Biochemist: What are we starting from?

Structural biologist: A 63-residue minibinder and its target, an archaeal protein with a cyclophilin TM1367-like domain. Every structure and binding outcome here is computed, not measured.

Biochemist: So the target sequence is: MMKIKIKVKDFEVEGELYEDVAPKTVSAIAKALPIKGIVNRWGDEIYFETDVVVDEEENSKKFVELGDITYWIPGRAICIFFGKTPISDDKIRPASAVNVIGKVKDWEKFKDVWDGKQLKYLKNDIFSNFYLND

And the starting binder is: PPDPDDPAERVTEGQLERPLEILQRELARLRRRGDRSAAAARREREVVEQIAAIERLLARLRQ

The predicted pose of the binder on its target:
């Protein structure tokens, strides 16, 4: 389990990535950290495209839970879910199946994060990385 | 009356068009690869289903 920080203009939250259930996806993301991205809003989900390429489904699900961090293969995008998407019914439904790769704390803080906001994903471990300045 | 907390009531045309374009490219890619596995067939059907769902929302906004 890898600890990360997600920094947005007005706040930081901690998250964890699941190396055991999504080893290829998490390894590819870890090698690319720090990752910066520009937010796209999709209901109560944000996503941003990355240079990370993973073509294999790992822990792939059609429905996700609040606070899930995922990788969306078609968009090469990291997604964070904090409520329903425009195509959801009583479950949170991504645009298509996603690799569920982690969880973020305090997912409610993302409800005010809109299109165009800048995000940073940072490795958060005592031996290699502390917070990077904005 | 529309539910302001319902994401389908709040979504914009641009917000629908971006994932639609991405999924359409993915569908074309899946079809070009020709992978005949059960997993690939399932993924293609899911992409087709999700494209249809987004297109229905676009149609409602454009009425």
């Amino acid at each position: 389990m890898m600890k990360i920080k997600i920094k947005v203009k007005d706040f930081e939250v901690e998250g964890e990535l699941y190396e055991d259930v999504a080893p290829k996806t998490v390894s590819a993301i870890a090698k690319a950290l720090p990752i910066k991205g520009i937010v796209n809003r999709w209901g109560d989900e944000i996503y941003f495209e990355t240079d990370v390429v993973v073509d294999e489904e790992e822990n792939s699900k059609k429905f996700v839970e609040l606070g899930d961090i995922t990788y969306w293969i078609p968009g090469r995008a990291i997604c964070i879910f904090f409520g329903k998407t425009p195509i959801s019914d009583d479950k949170i439904r991504p645009a298509s199946a996603v690799n569920v790769i982690g969880k973020v704390k305090d997912w409610e803080k993302f409800k005010d994060v809109w299109d165009g906001k800048q995000l940073k994903y940072l490795k958060n471990d005592i031996f290699s990385n502390f917070y990077l300045n904005d | 009356p529309p539910d302001p907390d319902d994401p389908a009531e709040r979504v914009t045309e641009g917000q629908l068009e971006r994932p639609l374009e991405i999924l359409q490219r993915e569908l074309a890619r899946l079809r070009r690869r020709g992978d005949r596995s059960a997993a690939a067939a399932r993924r293609e059907r899911e992409v087709v289903e999700q494209i249809a769902a987004i297109e229905r929302l676009l149609a409602r906004l454009r009425q």

How does it sit?

Structural biologist: The binder's opening loop lies against the target's Pro86. Its first helix runs over the target's Trp42, Trp72 and Pro74, while its second meets Ala95 and Ser96 and forms salt bridges to Glu57.

Biochemist: Take lysine in place of Glu46, a second-helix residue resting against the target's Lys62. Does it undermine what the starting design does well?

Structural biologist: Yes, predicted binding is weaker. The lysine finds no stable partner, and binder Leu16 loses the target's Trp42. A positive charge probably sits poorly beside Lys62.

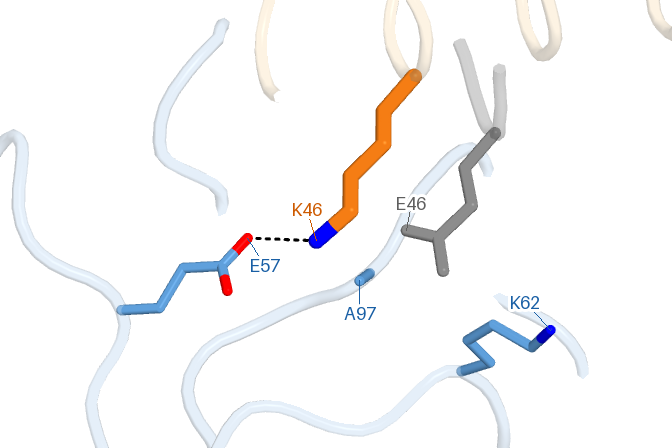
Lysine in place of Glu46 near the target's Glu57, Lys62 and Ala97, with the old side chain gray, the new one orange and target residues blue. Throughout, dashed lines are the polar contacts of just the one model drawn; the discussion ignores those that don't recur across predictions.

Biochemist: In the first helix, Glu26 touches the target's Pro74. Is arginine in its place enhancing, neutral or detrimental?

Structural biologist: Detrimental to predicted affinity. Arginine still touches Pro74, but binder Arg42 loses its salt bridge to the target's Glu57. Reversing the charge may shift how the binder sits.

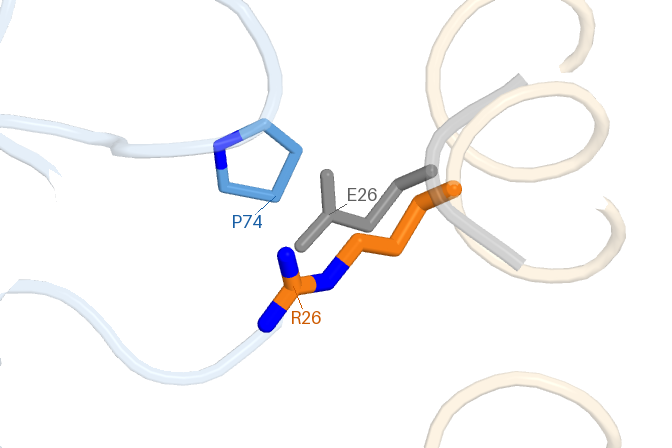
Arginine in place of Glu26, with the target's Pro74.

Biochemist: Back to Glu46, beside the target's Lys62. Is isoleucine there an upgrade or a downgrade?

Structural biologist: A predicted downgrade. Like lysine, it makes no lasting contact. Since an uncharged replacement also suffers, glutamate's attraction to Lys62 probably contributes something.

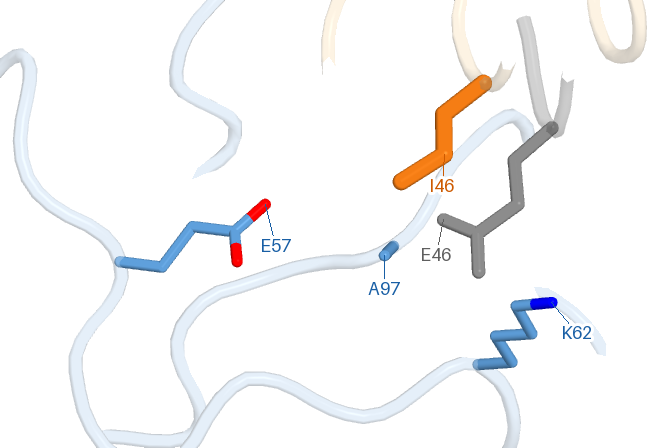
Isoleucine in place of Glu46, with the target's Glu57, Lys62 and Ala97.

Biochemist: Arg18, in the first helix, forms a salt bridge with the target's Glu49. Does glutamine in its place outperform the starting design?

Structural biologist: No, predicted binding is on par. Glutamine gives up the bridge and leans on the target's Tyr47, so that charge pair seems dispensable.

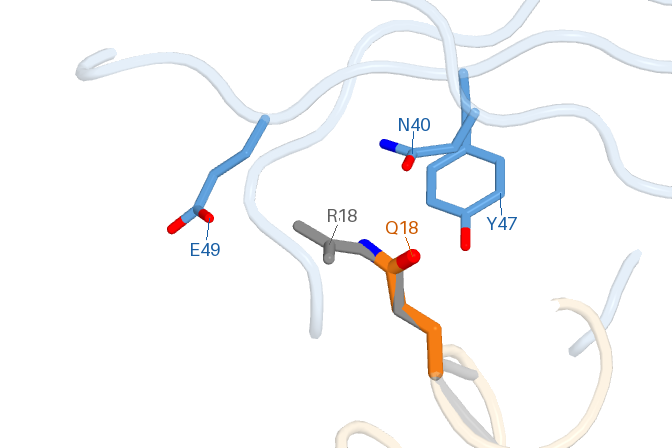
Glutamine in place of Arg18, with the target's Asn40, Tyr47 and Glu49.

Biochemist: Gln50, in the second helix, lies against the target's Ala95 and Ser96. What does leucine in its place do to affinity?

Structural biologist: It lowers it, in the model. Leucine keeps both neighbours, but binder Pro7, Gln15 and Leu16 each lose a target contact. Its branched bulk may fit poorly here and disturb the rest of the interface.

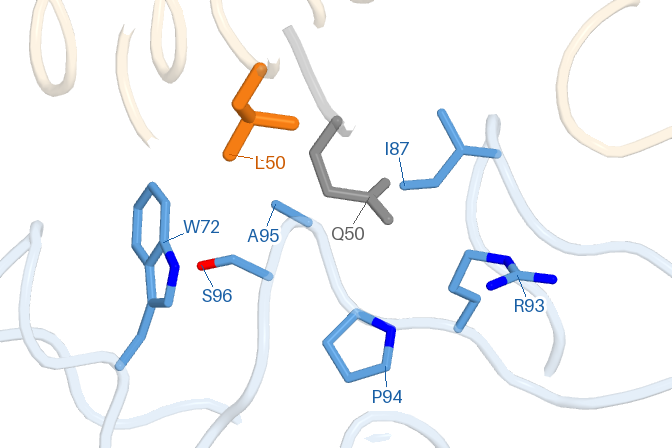
Leucine in place of Gln50, with the target's Trp72, Ile87 and Arg93 through Ser96.

Biochemist: Leu23, in the first helix, contacts the target's Trp72 and Pro74. Does valine in its place undermine that?

Structural biologist: Yes, binding is predicted to weaken. Valine keeps Trp72 but loses Pro74, probably because it is too short to cover this hydrophobic patch.

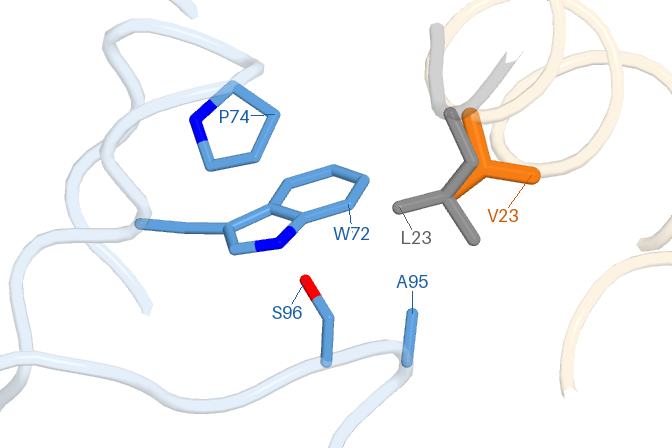
Valine in place of Leu23, with the target's Trp72, Pro74, Ala95 and Ser96.

Biochemist: How would you classify alanine in place of Glu26, the residue on the target's Pro74?

Structural biologist: As detrimental, by prediction. Alanine still meets Pro74, and binder Arg29 gains a hydrogen bond to that proline's backbone. However, binder Pro7 and Leu57 come away from the target's Pro86. The local contacts don't explain that distant loss.

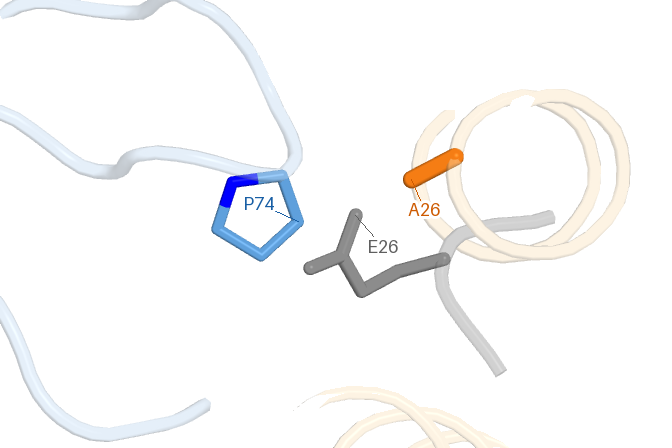
Alanine in place of Glu26, with the target's Pro74.

Biochemist: Now histidine in place of Arg18, the partner of the target's Glu49. Upgrade or downgrade?

Structural biologist: Neither; the prediction is a sideways move. Histidine rests on the target's Tyr47 and hydrogen-bonds to it, apparently a fair exchange for the salt bridge.

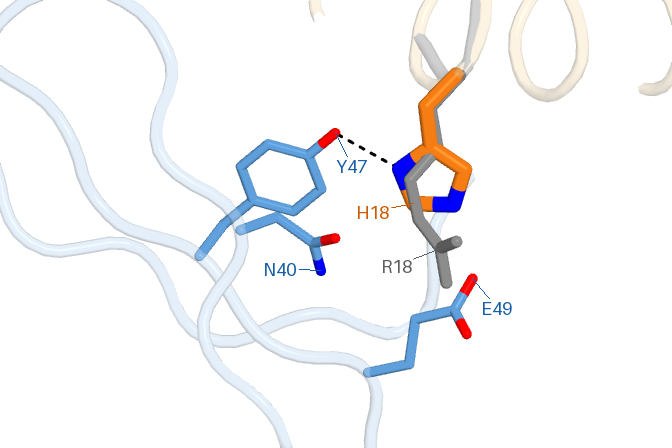
Histidine in place of Arg18, with the target's Asn40, Tyr47 and Glu49.

Biochemist: Would methionine in place of Leu23, over the target's Trp72 and Pro74, outperform the starting design?

Structural biologist: No, modelled binding is about equal. Methionine keeps Trp72 and trades Pro74 for the target's Ser96. A flexible hydrophobic chain of similar size seems to fill the space adequately.

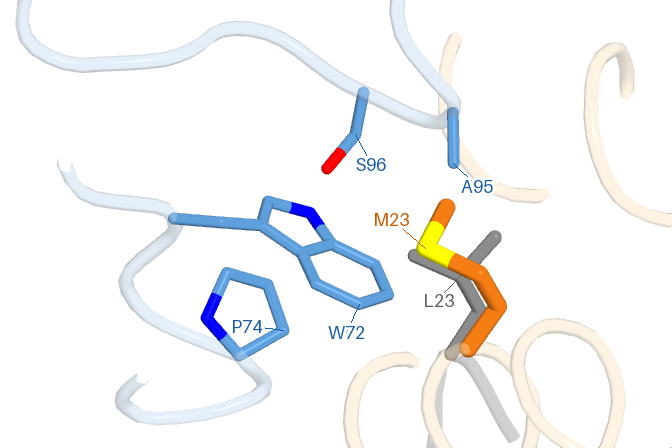
Methionine in place of Leu23, with the target's Trp72, Pro74, Ala95 and Ser96.

Biochemist: Pro19, in the first helix, sits on the target's Trp42. What does valine in its place do?

Structural biologist: It raises predicted affinity. Valine touches both Trp42 and the target's Tyr47, and binder Val11 now reaches Trp42 too. Its methyl groups probably suit these aromatic rings, and removing proline may steady the helix. This is now the best design so far, and later variants carry Val19.

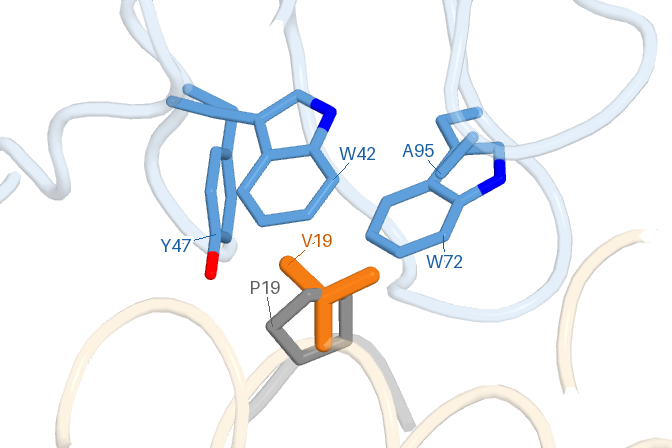
Valine in place of Pro19, with the target's Trp42, Tyr47, Trp72 and Ala95.

Biochemist: In that design, Arg43 of the second helix only grazes the target's Glu57. Does glutamine in its place undermine anything?

Structural biologist: No, predicted binding keeps pace. Glutamine lies against Glu57 and hydrogen-bonds to it, so a neutral polar group appears to serve as well. Arg43 stays.

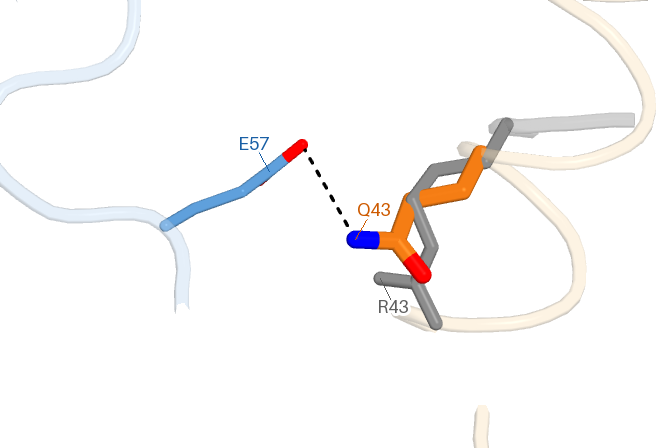
Glutamine in place of Arg43, with the target's Glu57.

Biochemist: Gln50 now rests on the target's Ala95. Is glycine in its place enhancing, neutral or detrimental?

Structural biologist: Strongly enhancing, in the prediction. Glycine itself only brushes the target's Arg93 and Ala95. Elsewhere, binder Leu23 gains contact with the target's Pro74, and binder Arg29 forms a salt bridge to the target's Asp55, although binder Glu26 also comes near that acid. Glycine usually costs helix stability, but removing the side chain plausibly lets the helices settle better, which fits leucine's poor showing here. The best design so far now has Val19 and Gly50.

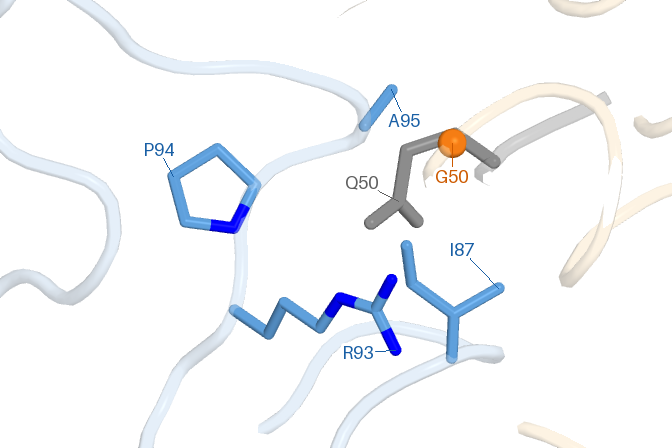
Glycine in place of Gln50, with the target's Ile87, Arg93, Pro94 and Ala95.

Biochemist: Leu23 now contacts the target's Trp72, Pro74 and Ala95. Is tryptophan in its place an upgrade or a downgrade?

Structural biologist: A large predicted downgrade. Tryptophan keeps those neighbours and adds Ser96, but binder Val19 loses the target's Tyr47 and Trp72. The big ring probably props the helix out of position. Together with valine and methionine, it suggests that this spot needs a medium-sized side chain.

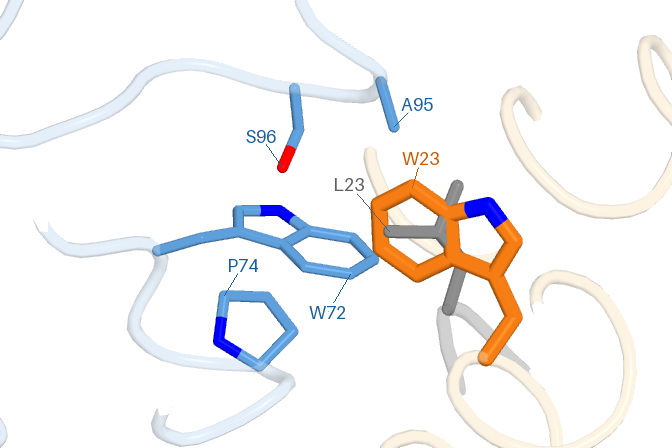
Tryptophan in place of Leu23, with the target's Trp72, Pro74, Ala95 and Ser96.

Biochemist: Pro7, in the opening loop, touches the target's Gly43, Lys84, Thr85 and Pro86. Does glycine in its place outperform the best design so far?

Structural biologist: No, the two are predicted to bind similarly. Glycine holds none of those contacts, and binder Ala8 leaves Pro86 too. That stretch of loop evidently adds less than its contacts suggest. Pro7 stays.

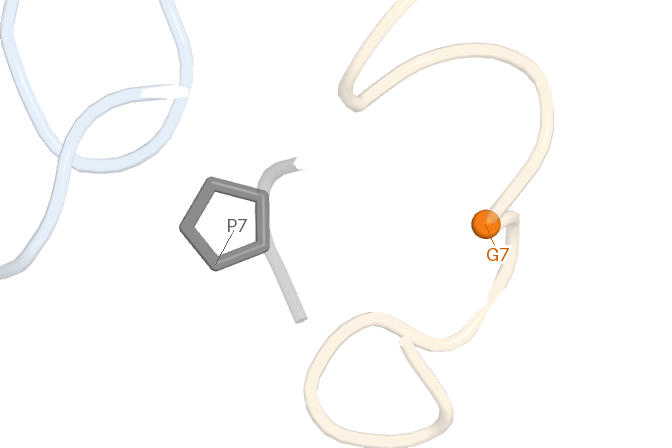
Glycine in place of Pro7, with the old binder laid onto the new pose and no target residue close enough to draw.

Biochemist: Ile54, in the second helix, presses on the target's Trp42. What does threonine in its place do?

Structural biologist: Nothing meaningful; computed affinity holds steady. Threonine only skims the target's Trp42 and Ile87, and binder Val19 loses the target's Trp72. The other residues around Trp42 may provide enough cover. Ile54 stays.

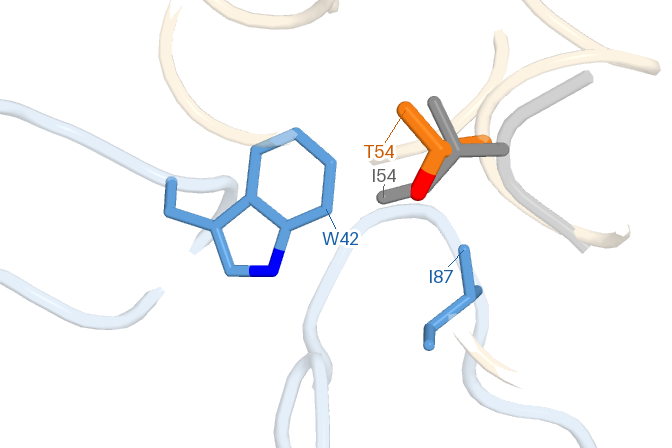
Threonine in place of Ile54, with the target's Trp42 and Ile87.

Biochemist: Glu26 lies on the target's Pro74, close to the like charge of Asp55. Does leucine in its place undermine the best design so far?

Structural biologist: Yes, predicted binding falls. Leucine removes the repulsion and keeps Pro74, and binder Arg18 and Arg43 gain salt bridges. But binder Val19 and Leu23 both lose the target's Trp72, and Leu23 loses Pro74. Glutamate may help position this helix, though the contacts don't show how.

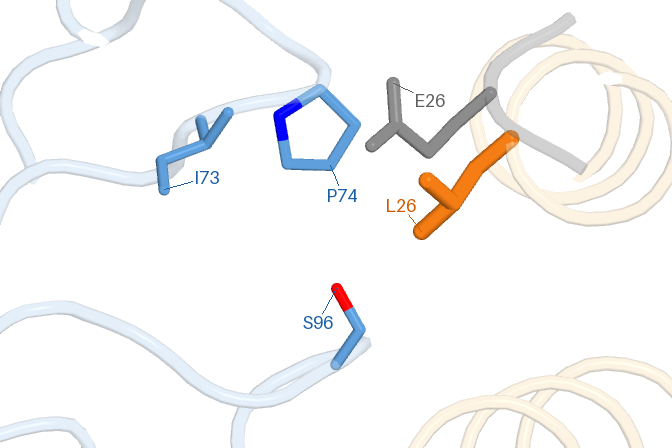
Leucine in place of Glu26, with the target's Ile73, Pro74 and Ser96.

Biochemist: Arg33, in the first helix, forms a salt bridge with the target's Asp55. How do you classify leucine in its place?

Structural biologist: Neutral for predicted affinity. Leucine makes no persistent contact, but binder Arg29 and Arg43 are also near Asp55, perhaps making this bridge redundant. Arg33 stays.

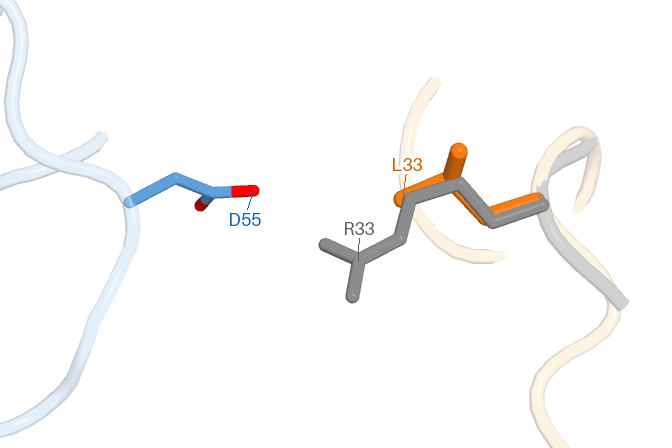
Leucine in place of Arg33, with the target's Asp55.

Biochemist: Arg45, in the second helix, has no stable target contact. Is alanine in its place an upgrade or a downgrade?

Structural biologist: Neither, according to the model. Alanine also stays clear of the target, so there is probably little to gain or lose.

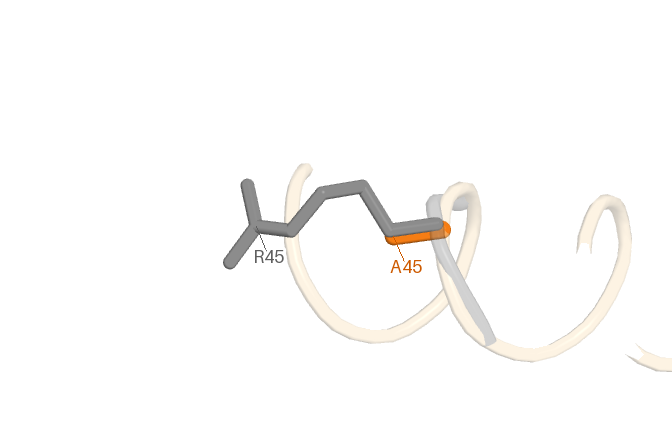
Alanine in place of Arg45, with no target residue close enough to draw.

Biochemist: Which design comes out best overall?

Structural biologist: The one with two mutations, valine in place of Pro19 and glycine in place of Gln50. It is predicted to bind far better than the starting design, with a confidently modelled interface.

Its sequence is: PPDPDDPAERVTEGQLERVLEILQRELARLRRRGDRSAAAARREREVVEGIAAIERLLARLRQ

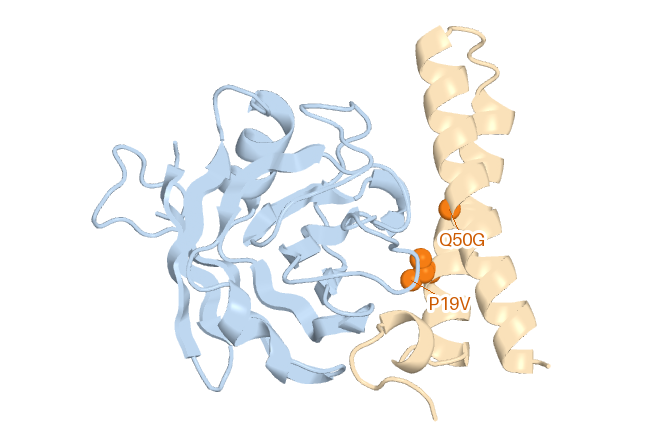
The final complex, with the target pale blue, the binder pale orange and the side chains that differ from the start as orange spheres.

Biochemist: So what does this target want from a binder?

Structural biologist: The predictions favor a close hydrophobic fit along the target's Trp42, Tyr47, Trp72 and Pro74. That means valine over proline at binder position 19, and leucine or methionine at 23. Leu16 and Ile22 line the same surface, though neither is varied here. At binder position 50, facing the target's Ala95, they favor glycine. They also favor keeping binder Glu46 beside the target's Lys62, and binder Glu26 over every replacement tried. Binder positions 7, 18, 33, 43, 45 and 54 tolerate the mutations tried.

The things to avoid are leucine at 50, a side chain as short as valine or as bulky as tryptophan at 23, and loss of the acid at 26 or 46. An added contact is little help if the first helix loses its seat on the target's aromatic rings.